# Mutating a minibinder against ElaA

The target is protein ElaA from Alteromonadales, possibly a single domain of it: MEMQWSELAFNALSVDELYELLKLRVDIFVVEQNCPYPELDEKDRHSETRHLLGRNPLGDIVAYARVLAPGVSYPEVSIGRVAVAEQARGVGVAHQLMQESIKLAKQYWPNENIQLGGQEYLQSFYQKLGFEPVSEVYLEDGIPHLDMLYKTGK

The starting minibinder is: QRVLSPAELARRARLEIAAENIEESMRDLRERRDYGRGYLSPEALARIERFIERFQKRYDEVMRQLQ

Predicted starting complex, target first:
């Protein structure tokens, strides 16, 4: 699928962009995955946070990731809230989203490693992108997860 | 005492911001741990403690670089 990628700080998001990205996150993480944890956190408004938006050819936000500065969620840079709308799945969008997220992290923090906490069943997907597991499996709301590390520059 | 280059000043500024982020994150983790006693599983509490340790180690490293 041909995608338009953009990245913005919180204060650069329009009201409509903020509504759309949050709806995507809620639809996936709360409704679809039935994970009852606080979806909105103050990390969205942190000045260093980068909101990565992926638009389809019609201009709809169908992909999202959040890139956090060192020390905000992990001691390293981190990528989280990785979401692809159901209608955009199975056509390479998730891979593009992760490539753009890694590129964005390197742009802002070129000398920092990149962390994520991912569901265990996605381990091979993240490994193909250059991430490796660095924790034991842990449960988050009963769902198996791993911390994965991307080593920037070596 | 030596004059700091623009690159060295920028590096120190990034380290100072990282230290502030780490302090805030450790405070939030300690609050979550304290408020979550009795509700969080032993595994969740242990993971919070491990994260506090990871943040503390990075904080100490950052502060050493700022000396």
């Amino acid at each position: 699928m041909e995608m338009q990628w953009s990245e913005l700080a919180f204060n650069a998001l329009s009201v409509d962009e903020l509504y759309e990205l949050l709806k995507l996150r809620v639809d996936i993480f709360v409704v679809e995955q039935n994970c009852p944890y606080p979806e909105l956190d103050e990390k969205d408004r942190h000045s260093e946070t980068r909101h990565l938006l992926g638009r389809n050819p019609l201009g709809d936000i169908v992909a999202y990731a959040r890139v956090l500065a060192p020390g905000v969620s992990y001691p390293e840079v981190s990528i989280g809230r990785v979401a692809v709308a159901e209608q955009a799945r199975g056509v390479g969008v998730a891979h593009q989203l992760m490539q753009e997220s890694i590129k964005l992290a390197k742009q802002y923090w070129p000398n920092e490693n990149i962390q994520l906490g991912g569901q265990e069943y996605l381990q091979s997907f993240y490994q193909k992108l250059g991430f490796e597991p660095v924790s034991e499996v842990y449960l988050e709301d009963g769902i198996p997860h791993l911390d994965m590390l991307y080593k920037t520059g070596k | 005492q030596r004059v700091l280059s623009p690159a060295e000043l920028a590096r120190r500024a990034r380290l100072e911001i990282a230290a502030e982020n780490i302090e805030e994150s450790m405070r939030d983790l300690r609050e979550r741990r304290d408020y979550g006693r009795g509700y969080l599983s032993p595994e969740a509490l242990a993971r919070i403690e491990r994260f506090i340790e990871r943040f503390q180690k990075r904080y100490d490293e950052v502060m050493r670089q700022l000396q």

All structures and binding effects described here are computed, and none has been measured.

1. R47→G/R54→E makes predicted binding much weaker than that of the template, the best design so far and here the starting one. In the binder's second helix, R47 hydrogen-bonds to and rests against target Y138 and forms a salt bridge with target D147, while R54 lies against target P75 and pairs with target E76. The mutant cannot be placed reliably. Losing the R47 side chain and putting an acid near target E76 are both plausible causes.

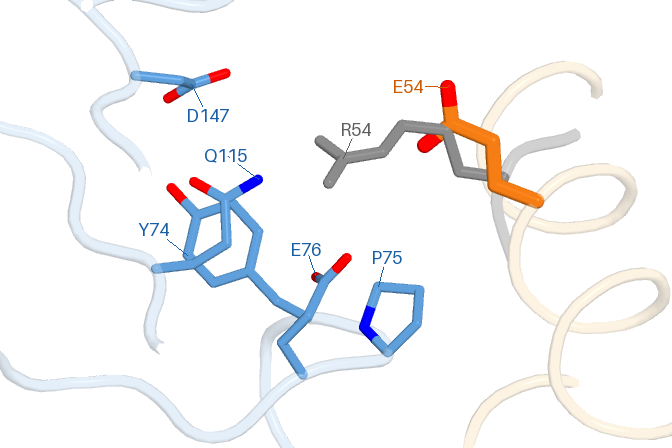
R54→E beside target P75, E76 and D147, with the old side chain gray, the new one orange and target residues blue. Only one of the repeated predictions is pictured each time, with dashes for its possible hydrogen bonds; the description keeps to bonds found in a majority of the models.

2. I17→V/F51→I is predicted to be harmful. Binder position 17, in the first helix, only grazes target E48 with either side chain. F51 lies against target Y74, whereas isoleucine merely brushes target S73 and Y74. Reduced aromatic packing is the likelier cost, despite a new hydrogen bond from binder R47 to that tyrosine.

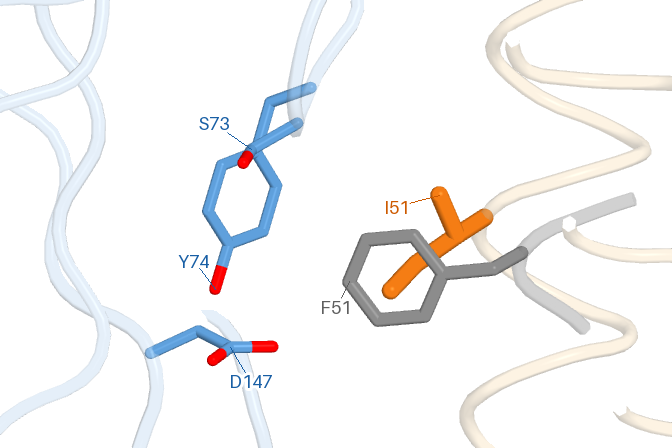
F51→I near target S73, Y74 and D147.

3. With R54→V/F55→H, predicted binding is much weaker. Binder F55, in the second helix, covers target loop residues G71, S73, Y74 and P75. The smaller, more polar histidine may suit that surface poorly, and valine cannot keep the salt bridge to target E76. No dependable bound model emerges to check either idea.

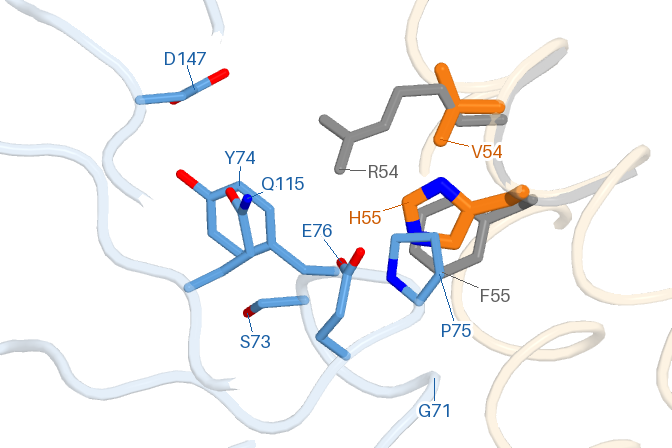
R54→V/F55→H laid onto the template's pose, with target G71, S73, Y74, P75 and E76.

4. R11→E/E43→A is predicted to be highly advantageous, and this mutant becomes the template. Neither original residue has a steady target contact. The new E11, in the first helix, hydrogen-bonds to and rests against target N111, while nearby binder R14 settles onto target W109 and P110. Glutamate may help by no longer repelling R14, one helical turn away. A43 makes no steady contact, but alanine favors helices and could also contribute.

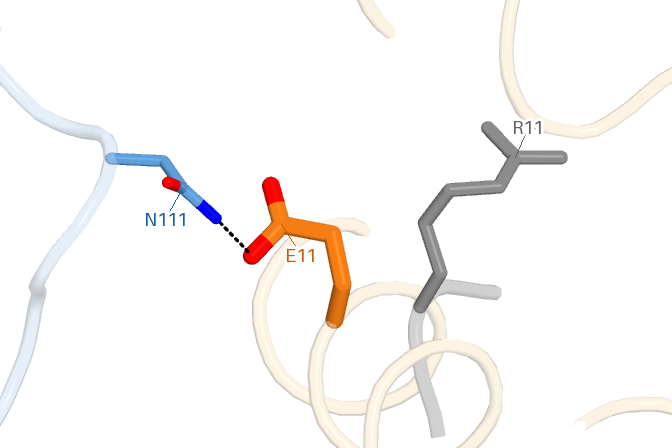
R11→E beside target N111.

5. A18→R/S25→V is predicted to be very damaging. Where binder A18 only skims target P70, arginine presses against it and forms a salt bridge with target E48. Binder R58 also gains a hydrogen bond to the backbone of target P75. However, valine lacks the hydroxyl with which S25 bonds to the backbone of target G71 and V72. Binder E11 loses target N111, and binder R14 loses target W109. These losses appear to outweigh the gains.

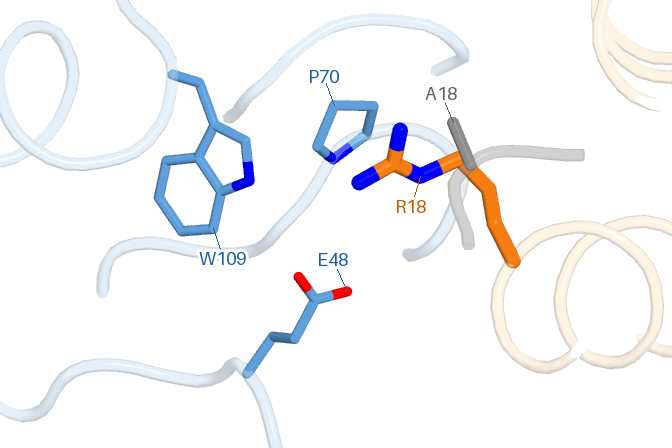
A18→R among target E48, P70 and W109.

6. Predicted binding is stronger with A18→T/R54→A, and both mutations are carried forward. Threonine adds enough bulk to the first helix to sit against target P70. Alanine gives up the salt bridges that R54 makes with target E76 and D147 in the template, and hardly reaches target P75. Those bridges therefore look dispensable, although the gain cannot be assigned to either mutation alone.

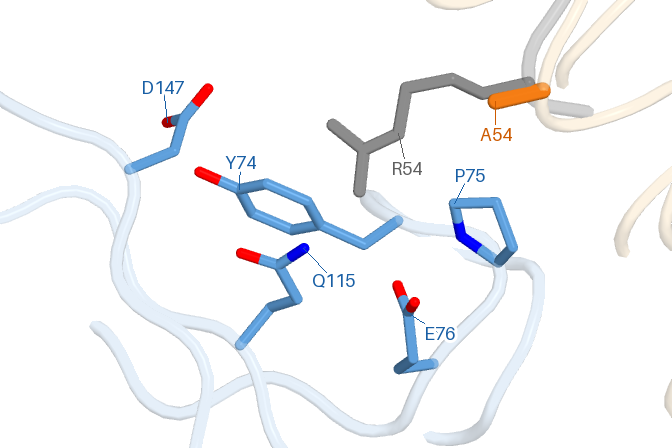
R54→A near target P75, E76 and D147.

7. I22→T/S25→A weakens predicted binding. Binder position 22, in the first helix, has only marginal contact with target G71 before and after. Alanine at 25 loses the hydrogen bonds to the backbone of target G71 and V72. Since alanine is too small to crowd the loop, the missing hydroxyl is a reasonable explanation, consistent with the valine in mutant 5.

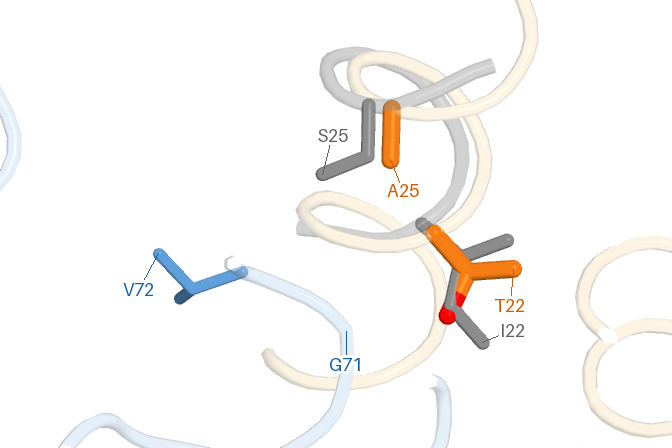
I22→T/S25→A beside target G71 and V72.

8. T18→L/F55→N is predicted to be very harmful, and the mutant has no trustworthy placement on the target. Asparagine is unlikely to replace the broad face that phenylalanine presents to target G71, S73, Y74 and P75. Leucine may also be too large beside target P70.

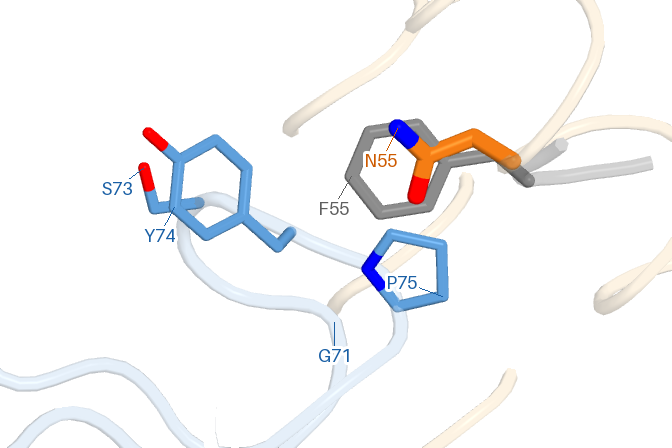
F55→N facing target G71, S73, Y74 and P75.

9. For I22→H/R58→M, predicted binding is far weaker. Binder R58, in the second helix, lies along target P75 and forms a salt bridge with target E112. Methionine keeps a long side chain but lacks the charge, while histidine introduces a ring near target G71. The modelled complex is too uncertain to show which matters.

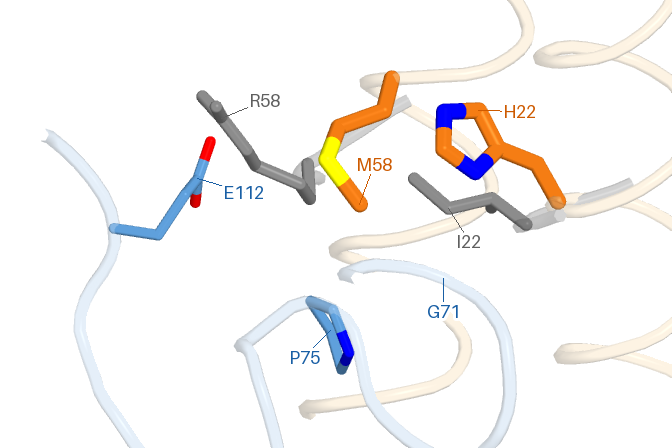
I22→H/R58→M with target G71, P75 and E112.

10. N21→Q/R58→F is predicted to be severely damaging. From the first helix, binder N21 hydrogen-bonds to target H46, E48 and the P70 backbone, and nestles against target G71 and V72. Glutamine's extra methylene could misalign this network, and phenylalanine cannot form the salt bridge to target E112. Both remain inferences, since the mutant's position is unresolved.

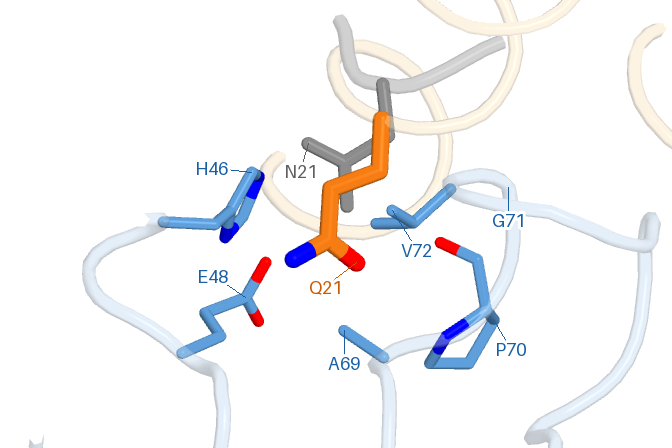
N21→Q laid onto the template's pose, among target H46, E48, P70, G71 and V72.

11. E11→T/R58→A gives weaker predicted binding. The shorter threonine loses target N111, and binder R14 slips off target P110. Alanine at 58 still rests on target P75 but has no charge to offer target E112. Each mutation removes a polar interaction, so either could be responsible.

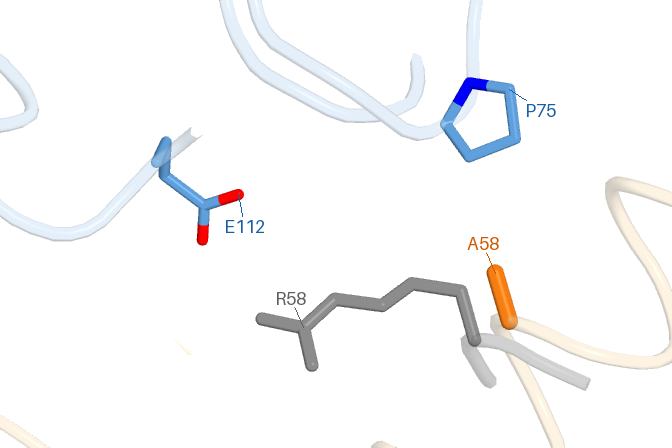
R58→A beside target P75 and E112.

12. E11→R/F51→D is predicted to be highly damaging. Restoring arginine at binder position 11 removes the contact with target N111, and binder R14 again leaves target P110. Aspartate at 51 loses target Y74 and makes no steady contact. It also brings a negative charge near target D147, which may add repulsion.

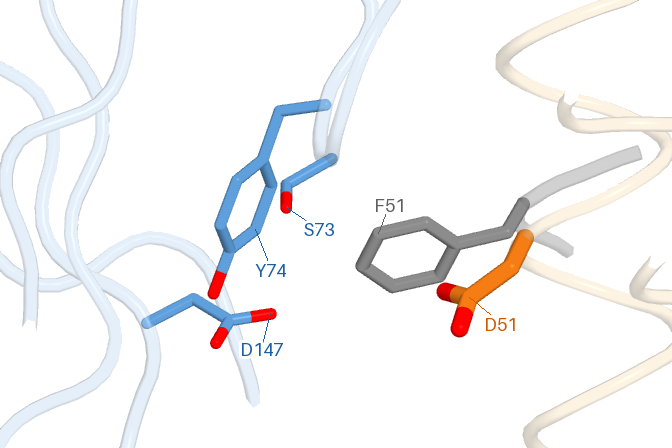
F51→D near target S73, Y74 and D147.

13. I17→V having been tried earlier, I17→S/V62→I is predicted to be helpful and becomes the template. Binder I17 leans on target E48 in the preceding template, whereas serine hydrogen-bonds to it. A hydroxyl is plausibly a better partner for a carboxylate than a hydrocarbon is. Binder position 62, in the second helix, has no steady contact either way, though an indirect contribution is possible.

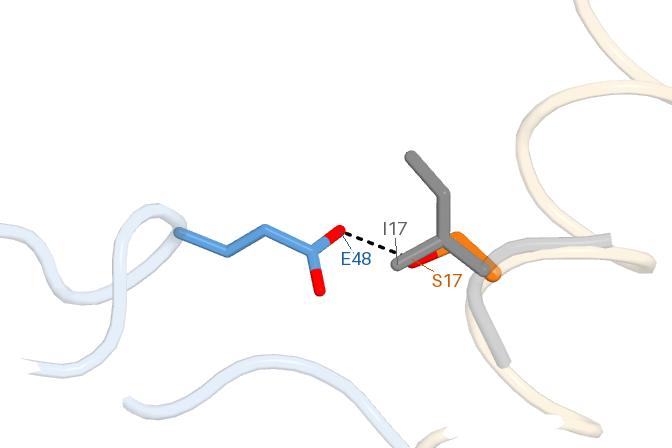
I17→S beside target E48.

14. Predicted binding becomes much weaker with T18→V/R47→L. Valine preserves the packing against target P70. Leucine still touches target Y138 but loses the hydrogen bond to it and the salt bridge to target D147. Binder R50 takes up that aspartate, and binder R14 pairs with target E112 while leaving target W109 and P110. Binder E11 also loses its packing against target N111. The new salt bridges apparently fail to compensate.

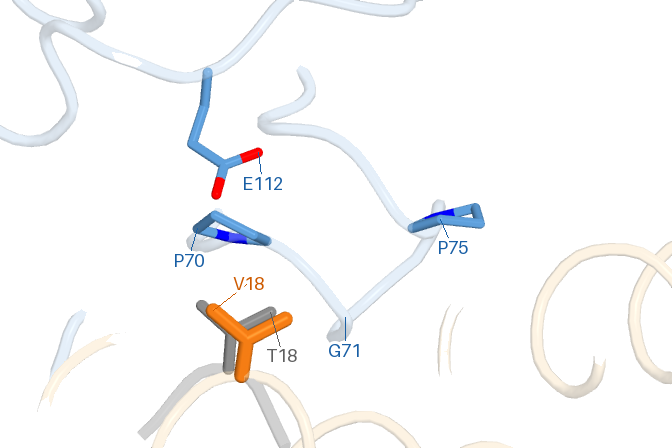
T18→V with target P70, G71, P75 and E112.

15. S25→I/R58→K is predicted to be very harmful, with no reliable bound arrangement. Isoleucine removes the hydroxyl and adds bulk beside the backbone of target G71 and V72. Lysine retains the positive charge but may reach target E112 less well. The earlier mutants at position 25 cast suspicion on isoleucine, without clearing lysine.

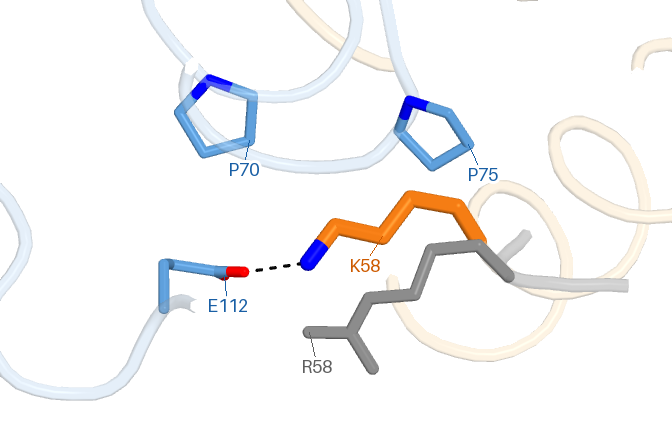
R58→K near target P70, P75 and E112.

16. I22→N/R47→H leaves predicted binding weaker. Asparagine at 22 only brushes target G71 and P75. Histidine at 47, shorter than arginine and mostly uncharged, loses both target Y138 and D147, which is the most evident explanation.

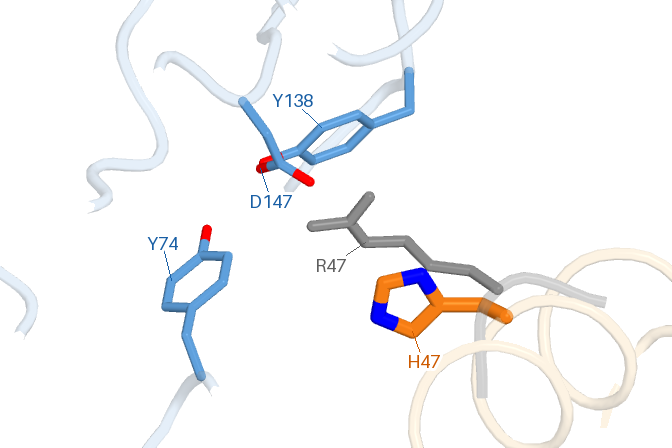
R47→H with target Y74, Y138 and D147.

The best design is mutant 13, which carries R11→E/I17→S/A18→T/E43→A/R54→A/V62→I. Its predicted binding is much stronger than the starting design's, and its interface is modelled with confidence.

Its sequence is: QRVLSPAELAERARLESTAENIEESMRDLRERRDYGRGYLSPAALARIERFIEAFQKRYDEIMRQLQ

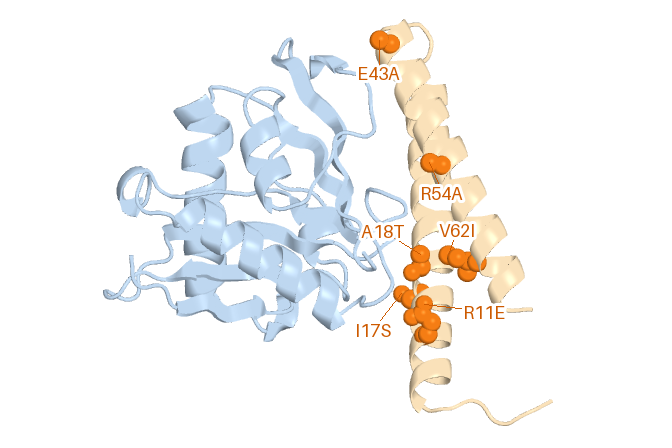
The final complex, with the target pale blue, the binder pale orange and side chains that differ from the start as orange spheres.

Against ElaA, the predictions favor a binder whose two helices hold the target loop from P70 to P75, with polar contacts around it. Because mutations come in pairs, the preference at each position is inferred. On the binder's first helix, the favored residues are asparagine at 21 for target H46, E48 and the loop backbone, serine at 25 for the backbone of target G71 and V72, serine at 17 for target E48, and a modestly sized threonine at 18 against target P70. Glutamate at 11 and arginine at 14 extend the interface to target W109, P110 and N111.

On the second helix, the predictions favor phenylalanines at 51 and 55 against target Y74 and its loop, with arginines at 47, for target Y138 and D147, and 58, for target P75 and E112. Binder position 54 can be small. They disfavor hydrophobic replacements at 25, long side chains at 18, smaller or polar substitutes for the phenylalanines, and replacing either of those arginines, even when new salt bridges appear elsewhere.